The target is 30S ribosomal protein S30 from Cytophagales, or possibly one domain of it.

Target sequence: MNYTENYKGIKVDIQSVDMNVGDSVQQEVRSCLDKLLRFTPEIIWADVYFKTEGSGNTNNTVGMKLGVPGNDVFAEDNGENLVPMLKSVTDKLVRQLQKNKG

Starting nanobody, numbered sequentially along the chain: QVKLEESGGGSVQAGGSLRLSCAASGHTFSNSVMGWFRQVPGKEREGVARIRRDYGIIWYADSVRDRFTISQDNAKNTVYLQMNSLKLEDTAIYYCTLSYYKYEGYWRYIRVWGQGTQVTVSS

In silico complex, binder last:
Amino acid sequence: MNYTENYKGIKVDIQSVDMNVGDSVQQEVRSCLDKLLRFTPEIIWADVYFKTEGSGNTNNTVGMKLGVPGNDVFAEDNGENLVPMLKSVTDKLVRQLQKNKG
Amino acid sequence: QVKLEESGGGSVQAGGSLRLSCAASGHTFSNSVMGWFRQVPGKEREGVARIRRDYGIIWYADSVRDRFTISQDNAKNTVYLQMNSLKLEDTAIYYCTLSYYKYEGYWRYIRVWGQGTQVTVSS
């Protein structure tokens, strides 16, 4: 599925393969972006992707790429539960943004 | 072309206050970020405070949090930095910045810098 919104001036693109991304996961993406904005107000776009590998919903991938000043930043995680994985991806992105202060 | 007009710098004793102003002209500021960086000679430039204007989203460096306040007057395309409880380490050249993204087949990041304003804090 493909989903696009403007969230606080961020162009957010969500893509999923072989799964639907429901309202609770979409809300978690917004919460993650709110956290990321605390470390840089200069996010212009976010590309978020979800995919599952295999038939059991136990091997999923969540990735996020942010358009920010300088080089874009990217993180991903693998696991079963999408919301904790989004939080893990967000924490990895926070660490990258902290290295790029200013 | 975007132009930034800075004012408000100067000298003050430790514990004192200063207010910086930065007015932008020549561009619409939808979805833009304004704020200040500062530079001590011999050191890298560091972010101080920035505001995402249309959404009021504010970032502060840890070293100035709770002492500095960034605010805006959108009708005047102006941002302000109220600097309270100033310390010797706040001595620096403060540069107003305006950042925005422009789409020209790909996203182009543009950051405009002011000429810089000296802030000197003495004991």
């Amino acid at each position: 599925m493909n989903y696009t919104e403007n969230y606080k001036g961020i162009k957010v693109d969500i893509q999923s393969v072989d799964m639907n991304v429901g309202d609770s996961v979409q809300q978690e993406v917004r919460s993650c972006l709110d956290k990321l904005l605390r470390f840089t107000p200069e996010i212009i776009w976010a590309d978020v992707y979800f995919k599952t590998e295999g038939s059991g919903n136990t091997n999923n991938t969540v990735g996020m790429k942010l358009g920010v000043p300088g080089n874009d930043v990217f993180a991903e995680d693998n696991g079963e539960n999408l919301v904790p994985m989004l939080k893990s991806v967000t924490d990895k992105l926070v660490r990258q943004l902290q290295k790029n202060k200013g | 072309q975007v132009k930034l007009e800075e004012s408000g710098g100067g000298s003050v004793q430790a514990g004192g206050s200063l207010r910086l102003s930065c007015a932008a002209s020549g561009h619409t500021f939808s979805n833009s970020v304004m704020g200040w960086f500062r530079q001590v000679p011999g050191k890298e430039r560091e972010g101080v405070a920035r505001i995402r204007r249309d959404y009021g989203i504010i970032w502060y460096a840890d070293s100035v949090r709770d002492r500095f306040t960034i605010s805006q007057d959108n009708a005047k395309n102006t941002v302000y930095l109220q600097m309270n409880s100033l310390k010797l380490e706040d001595t620096a050249i403060y540069y107003c910045t305006l950042s925005y993204y422009k789409y020209e087949g790909y996203w182009r990041y543009i950051r405009v810098w002011g000429q810089g304003t000296q802030v000197t804090v003495s004991s």

All structures and binding effects described here are computed predictions, not measurements.

Trial 1 makes the edit V33T in the binder's CDR1, and predicted affinity is essentially unchanged. V33 rests against P41 and E42 in a target loop. Threonine, similar in size but polar, gains a hydrogen bond to E42 and gives up P41. Elsewhere the binder gains contacts with target P41, V68 and P69 but loses hydrogen bonds to the backbone of K8 and G9. Gains and losses appear to cancel, and the starting design remains the baseline.

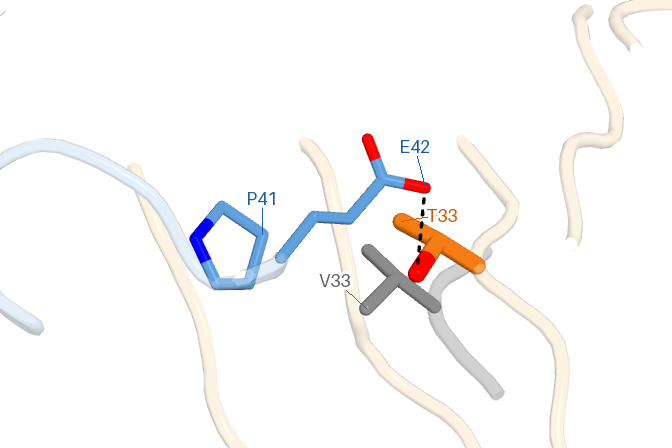
V33T beside target P41 and E42, with the old side chain in gray, the new one in orange and target residues in blue. Throughout, dashed lines are the polar contacts of just the one model drawn; the description keeps to bonds found in a majority of the models.

Trial 2 introduces Y109F in CDR3, and the modelled interaction gets stronger. The tyrosine lies against target P69, whereas phenylalanine touches both P69 and E42. Binder R50 also settles against E42, and binder R52 against target L37. The hydroxyl had no hydrogen bond to the target, so removing it plausibly allows a closer fit at little cost. F109 joins the baseline.

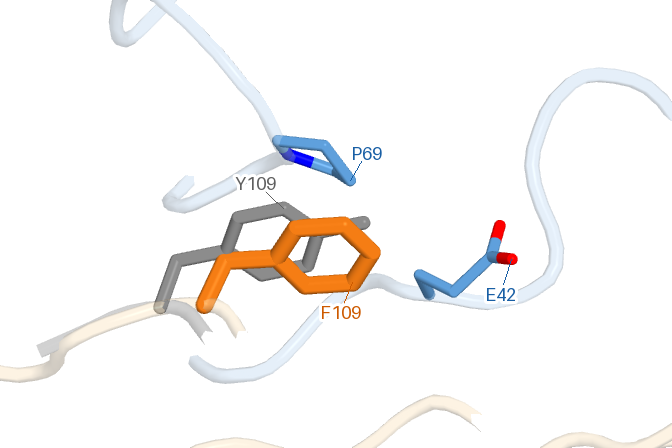
Y109F with target E42 and P69.

In trial 3, R50D in CDR2 has a large negative predicted effect. R50 lies along target P41 and E42 and forms a salt bridge with the glutamate. The variant has no reliable modelled complex, so its contacts are unknown. A likely explanation is that aspartate removes the salt bridge and brings a like charge toward E42. The baseline keeps R50.

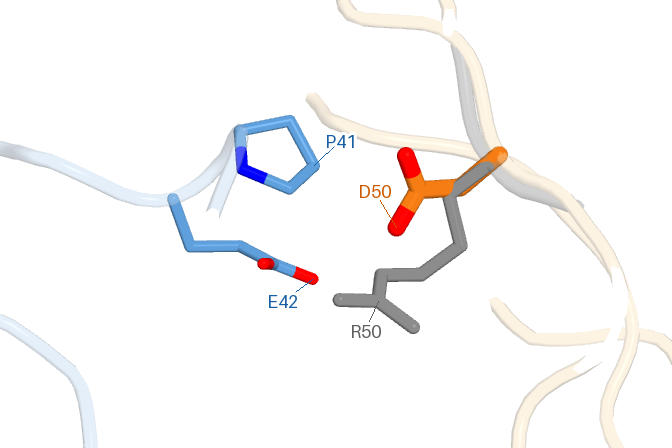
R50D near target P41 and E42, with the variant overlaid on the earlier pose.

Trial 4 tests W107Y in CDR3, which is favored by the calculation. Both aromatic side chains lie against I44 and W45 on a target strand, so the smaller ring is enough to reach this hydrophobic patch. The only other change is the loss of a hydrogen bond from binder S99 to target E42, and the contacts do not explain the gain. Y107 is carried forward.

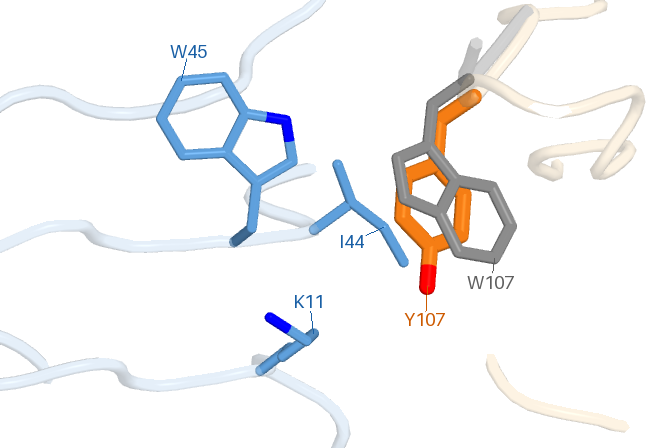
W107Y with target K11, I44 and W45.

Y101L, the CDR3 edit of trial 5, gives a poorer predicted binder. Y101 touches target E42 and I44 and hydrogen-bonds to the E42 backbone, while leucine keeps only the I44 contact. Binder Y107 also loses touch with I44 and W45. Binder S99 regains its bond to E42 and F109 reaches I44, evidently without making up the difference. Position 101 seems to benefit from an aromatic side chain able to donate a hydrogen bond, and the edit is dropped.

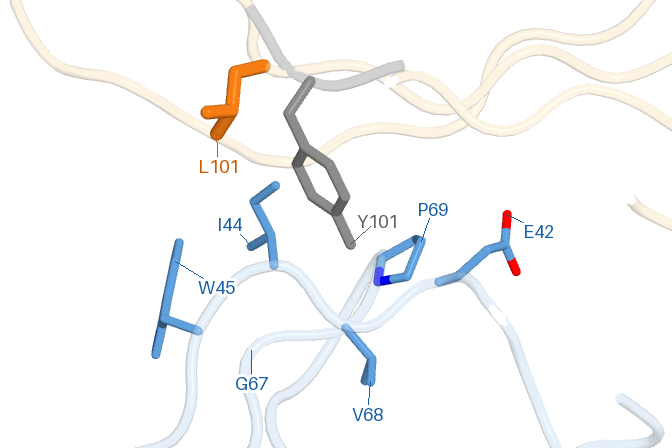
Y101L with target E42, I44, W45 and G67 to P69.

Trial 6 combines Y55R+Y101M, and predicted affinity is much lower. In the baseline, Y55 of CDR2 covers K8 and G9 in a target loop and hydrogen-bonds to the G9 backbone, while Y101 bonds to the E42 backbone. The variant cannot be placed with confidence. Arginine may be unwelcome beside K8, and methionine has no side-chain donor, but the two effects cannot be separated. Neither edit is kept.

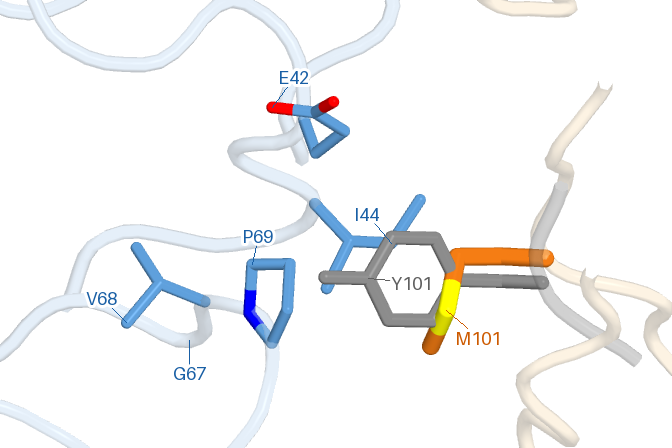
Y101M near target E42, I44 and G67 to P69, with the variant overlaid on the earlier pose.

With S32N+Y101W in trial 7, the predicted effect is positive. Position 32 in CDR1 has no persistent target contact as either residue. W101 preserves the hydrogen bond to the E42 backbone and the contact with I44, and its larger ring extends over target G67, V68 and P69. Binder R52 gains contact with target P41, while I57 loses K8. The broader aromatic surface is a plausible source of the gain, although an indirect contribution from N32 cannot be excluded. Both edits enter the baseline.

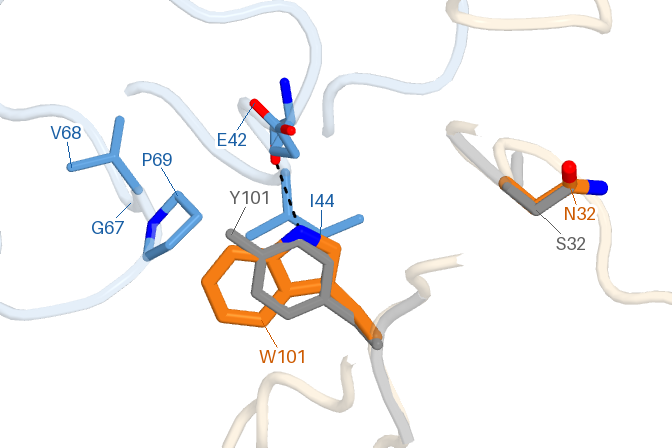
Y101W and S32N, with target E42, I44 and G67 to P69.

Trial 8 pairs Y55L+F109L and is strongly disfavored by the calculation. The edits remove the rings that lie against target K8 and G9 and against E42 and P69, and no dependable pose emerges. Leucine is hydrophobic, but it offers neither a flat face nor a hydroxyl for bonding to G9. Either replacement could be responsible, and the baseline stands.

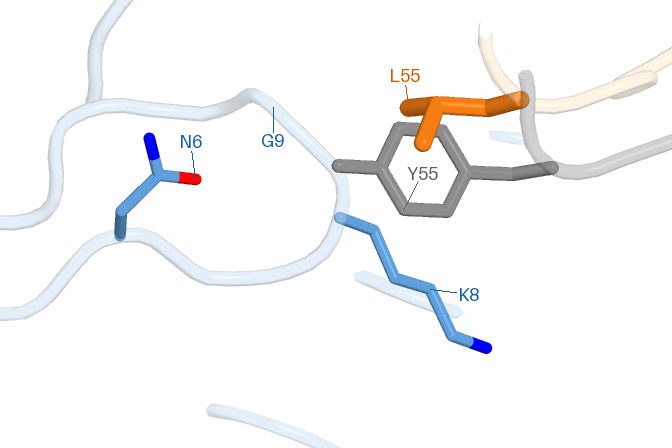
Y55L with target N6, K8 and G9.

In trial 9, Y55I+S99A makes the modelled interaction much weaker. I55 still touches target K8 but loses G9 and its backbone hydrogen bond. Binder N31 also leaves G9, and R52 loses both its bond to the K8 backbone and its contact with L37. Position 99 in CDR3 only grazes E42 before and after. The losses cluster around position 55, suggesting that tyrosine supports its neighbors, though S99A may contribute. The pair is discarded.

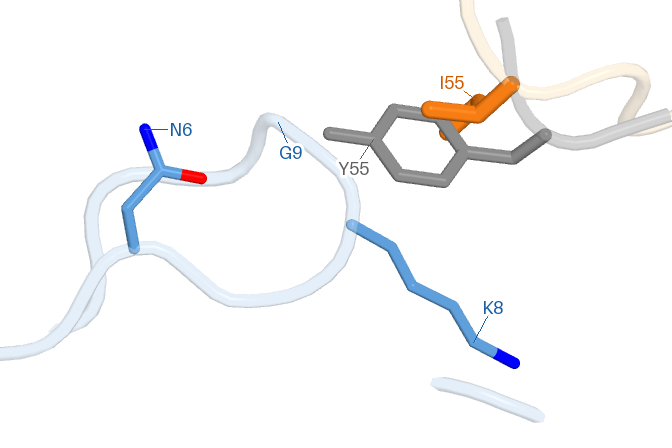
Y55I with target N6, K8 and G9.

Trial 10 applies R52H+Y107W, giving a far poorer predicted binder. R52 in CDR2 hydrogen-bonds to the backbone of target K8, G9, P41 and I43, bridging two loops, and also touches L37 and P41. The shorter histidine makes no lasting contact. The binder shifts on the target, W107 retains W45 but not I44, Y55 loses G9 and R50 loses P41. Since W107 was present in earlier well-placed designs, loss of the arginine is the likelier cause. The baseline is unchanged.

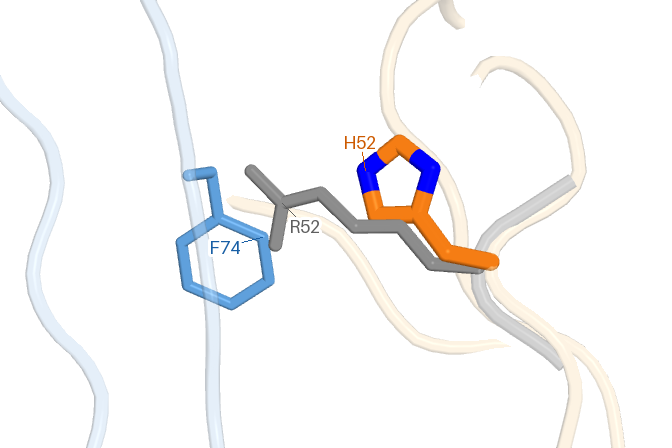
R52H with target F74, the old binder overlaid on the new pose.

V33T+F109Y, in trial 11, lowers predicted affinity sharply. Both new hydroxyls hydrogen-bond to target E42, as does binder S99, and I57 gains contact with P41. However, position 33 leaves P41, W101 loses its bond to the E42 backbone, and N31 and R52 lose target G9 and L37 respectively. Extra bonds to a glutamate need not help, perhaps because they must repay the cost of displacing water and can disturb nearby contacts. Neither edit is retained.

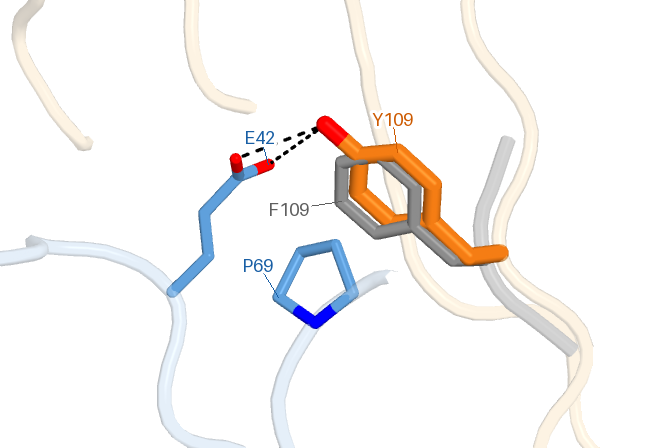
F109Y with target E42 and P69.

Trial 12 makes R50K+R111L, and the predicted effect is strongly negative. R50 and the CDR3 residue R111 both form salt bridges with target E42, and in this baseline R50 also bonds to the backbone of G102. Lysine keeps the charge without arginine's broad hydrogen-bonding group, while leucine removes the charge altogether. Weaker pairing with E42 is a reasonable inference, but no trustworthy complex is available to show it, and the edits are not separated. Both arginines stay.

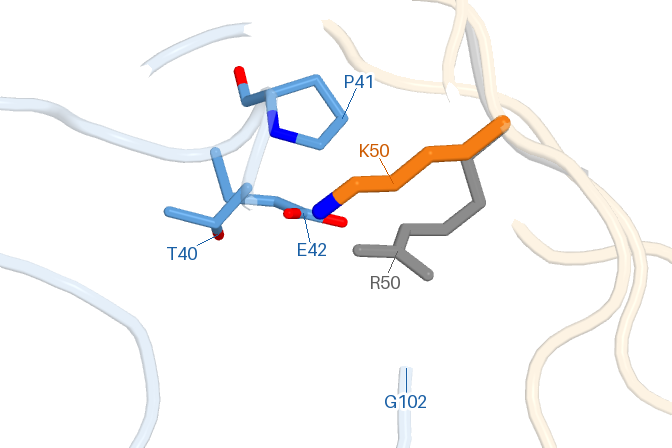
R50K near target T40, P41, E42 and G102, with the variant overlaid on the earlier pose.

The calculation heavily disfavors R52I+Y55Q in trial 13. Both original CDR2 residues bond to the backbone of the target's K8 and G9 loop, and R52 links it to P41 and I43. Isoleucine has no side-chain donor, and glutamine lacks the ring that covers K8 and G9. The variant's placement is uncertain, consistent with losing this anchor, though the share of each edit is unknown. The baseline stands.

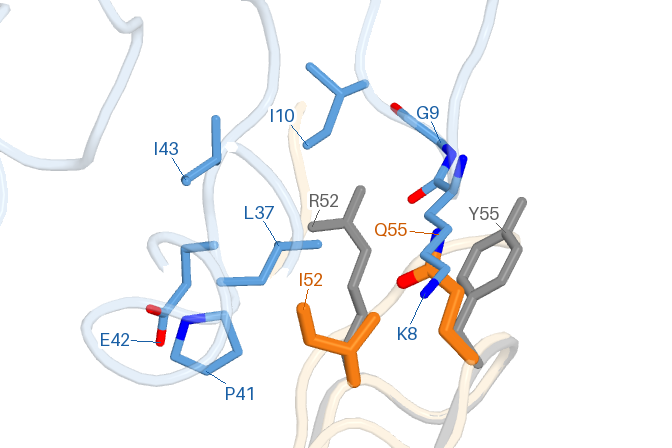
R52I and Y55Q near target K8 to I10, L37 and P41 to I43, with the variant overlaid on the earlier pose.

Trial 14 tests V33Y alone, and the modelled interaction gets far weaker. Valine fits against target P41 and E42, close to where several other binder side chains converge. The calculation finds no convincing pose with tyrosine, whose bulk may be too great for that space. V33 is kept.

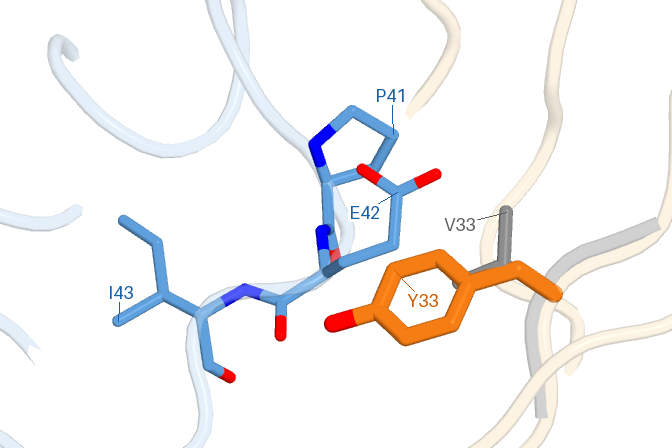
V33Y near target P41, E42 and I43, with the variant overlaid on the earlier pose.

In trial 15, Y55D+S99V yields a much poorer predicted binder. Aspartate might seem a natural partner for target K8, but it sacrifices the ring and hydroxyl that engage K8 and G9. Valine adds a branched side chain where S99 only brushes E42. With no reliable pose, neither explanation can be checked against new contacts. The edits are not adopted.

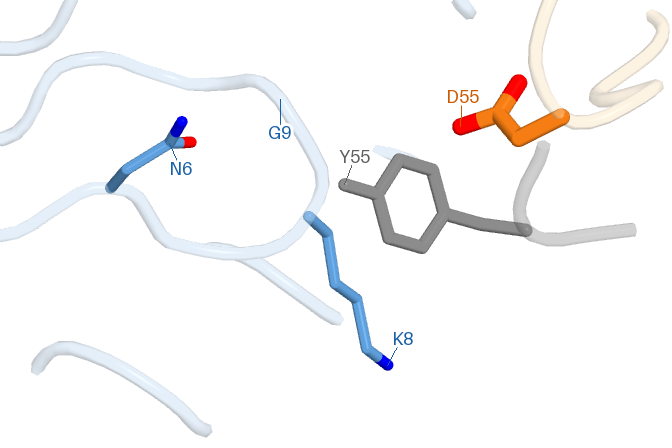
Y55D with target N6, K8 and G9.

Trial 16 returns to V33T alone, and predicted affinity is much lower. The baseline valine touches target P41 and E42, while the variant has no well-defined placement. This edit was neutral in the starting design, so its effect depends on the surrounding sequence. The intervening edits may have left less tolerance for a polar group here, although the contacts do not show why. The baseline retains valine.

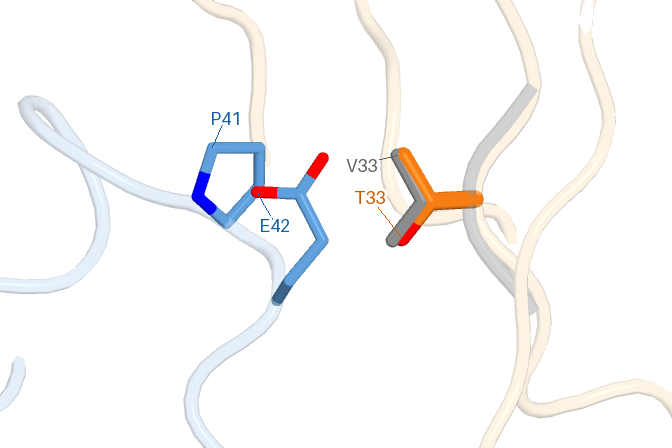
V33T near target P41 and E42, with the variant overlaid on the earlier pose.

For I57Y+F109I in trial 17, the predicted effect is large and negative. Y57 in CDR2 keeps the contact with the target's helical L37 and adds contact and a hydrogen bond with K8. I109 leaves E42 and touches I44, G67, V68 and P69. Binder W59 and S99 gain hydrogen bonds, but W101 loses its bond to the E42 backbone, N31 leaves G9 and R52 leaves L37. Isoleucine may intrude on the surface used by W101, though neither edit is tested alone. Both are dropped.

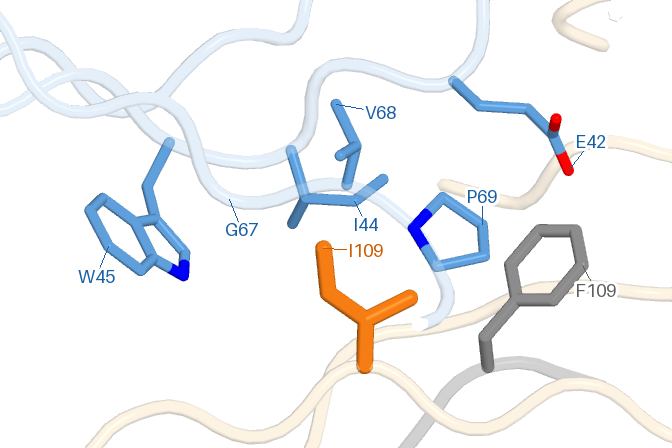
F109I with target E42, I44, W45 and G67 to P69.

Trial 18 introduces Y107K, and the modelled interaction gets weaker. Lysine keeps target I44, bonds to the V68 backbone and forms a salt bridge with D72, but abandons W45. Binder S99 gains contacts with E42 and Y103 with K11, while W101 loses G67 and its E42 backbone bond, and R52 loses P41. The new polar contacts apparently do not replace an aromatic ring against I44 and W45. Y107 stays.

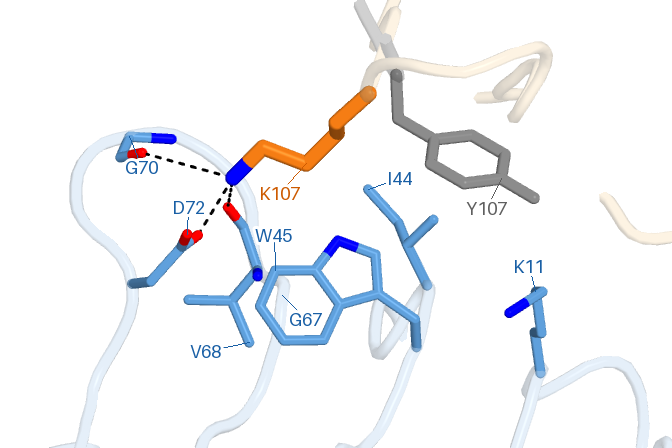
Y107K with target K11, I44, W45, G67, V68, G70 and D72.

The best design overall is the baseline set in trial 7, carrying S32N+Y101W+W107Y+Y109F. Its predicted affinity is much higher than that of the starting nanobody, and its interface is modelled with confidence.

Final sequence: QVKLEESGGGSVQAGGSLRLSCAASGHTFSNNVMGWFRQVPGKEREGVARIRRDYGIIWYADSVRDRFTISQDNAKNTVYLQMNSLKLEDTAIYYCTLSYWKYEGYYRFIRVWGQGTQVTVSS

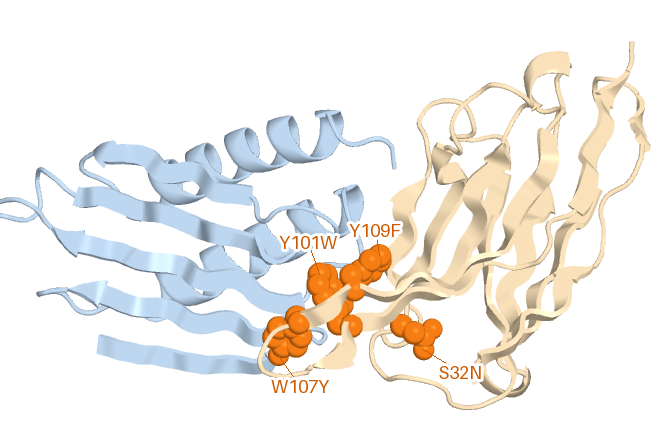
The final complex, with the target in pale blue, the binder in pale orange and side chains that differ from the start as orange spheres.

Against this target, the predictions favor a binder that surrounds P41 and E42 while holding the neighboring K8 and G9 loop. Binder R50 and R111 supply positive charge to E42, and the small, nonpolar V33 fits beside it. R52 provides the reach and donors to bridge the backbones of the two loops, with Y55 adding a ring and hydroxyl at G9. The evidence for R52, Y55 and R111 comes only from paired edits. Binder I57 and W59, which touch target L37 and F39, complete this side.

In CDR3 the calculation favors aromatic side chains: tryptophan at 101 to bond to the E42 backbone and cover I44 and G67 to P69, tyrosine at 107 against I44 and W45, and phenylalanine at 109 against E42 and P69. It disfavors an acid at 50, bulk at 33 and, in the improved design, a hydroxyl at 33. Variants that shorten R52 or give up the rings at 55, 101, 107 or 109 all fare worse in the predictions, even those that gain new hydrogen bonds or a salt bridge.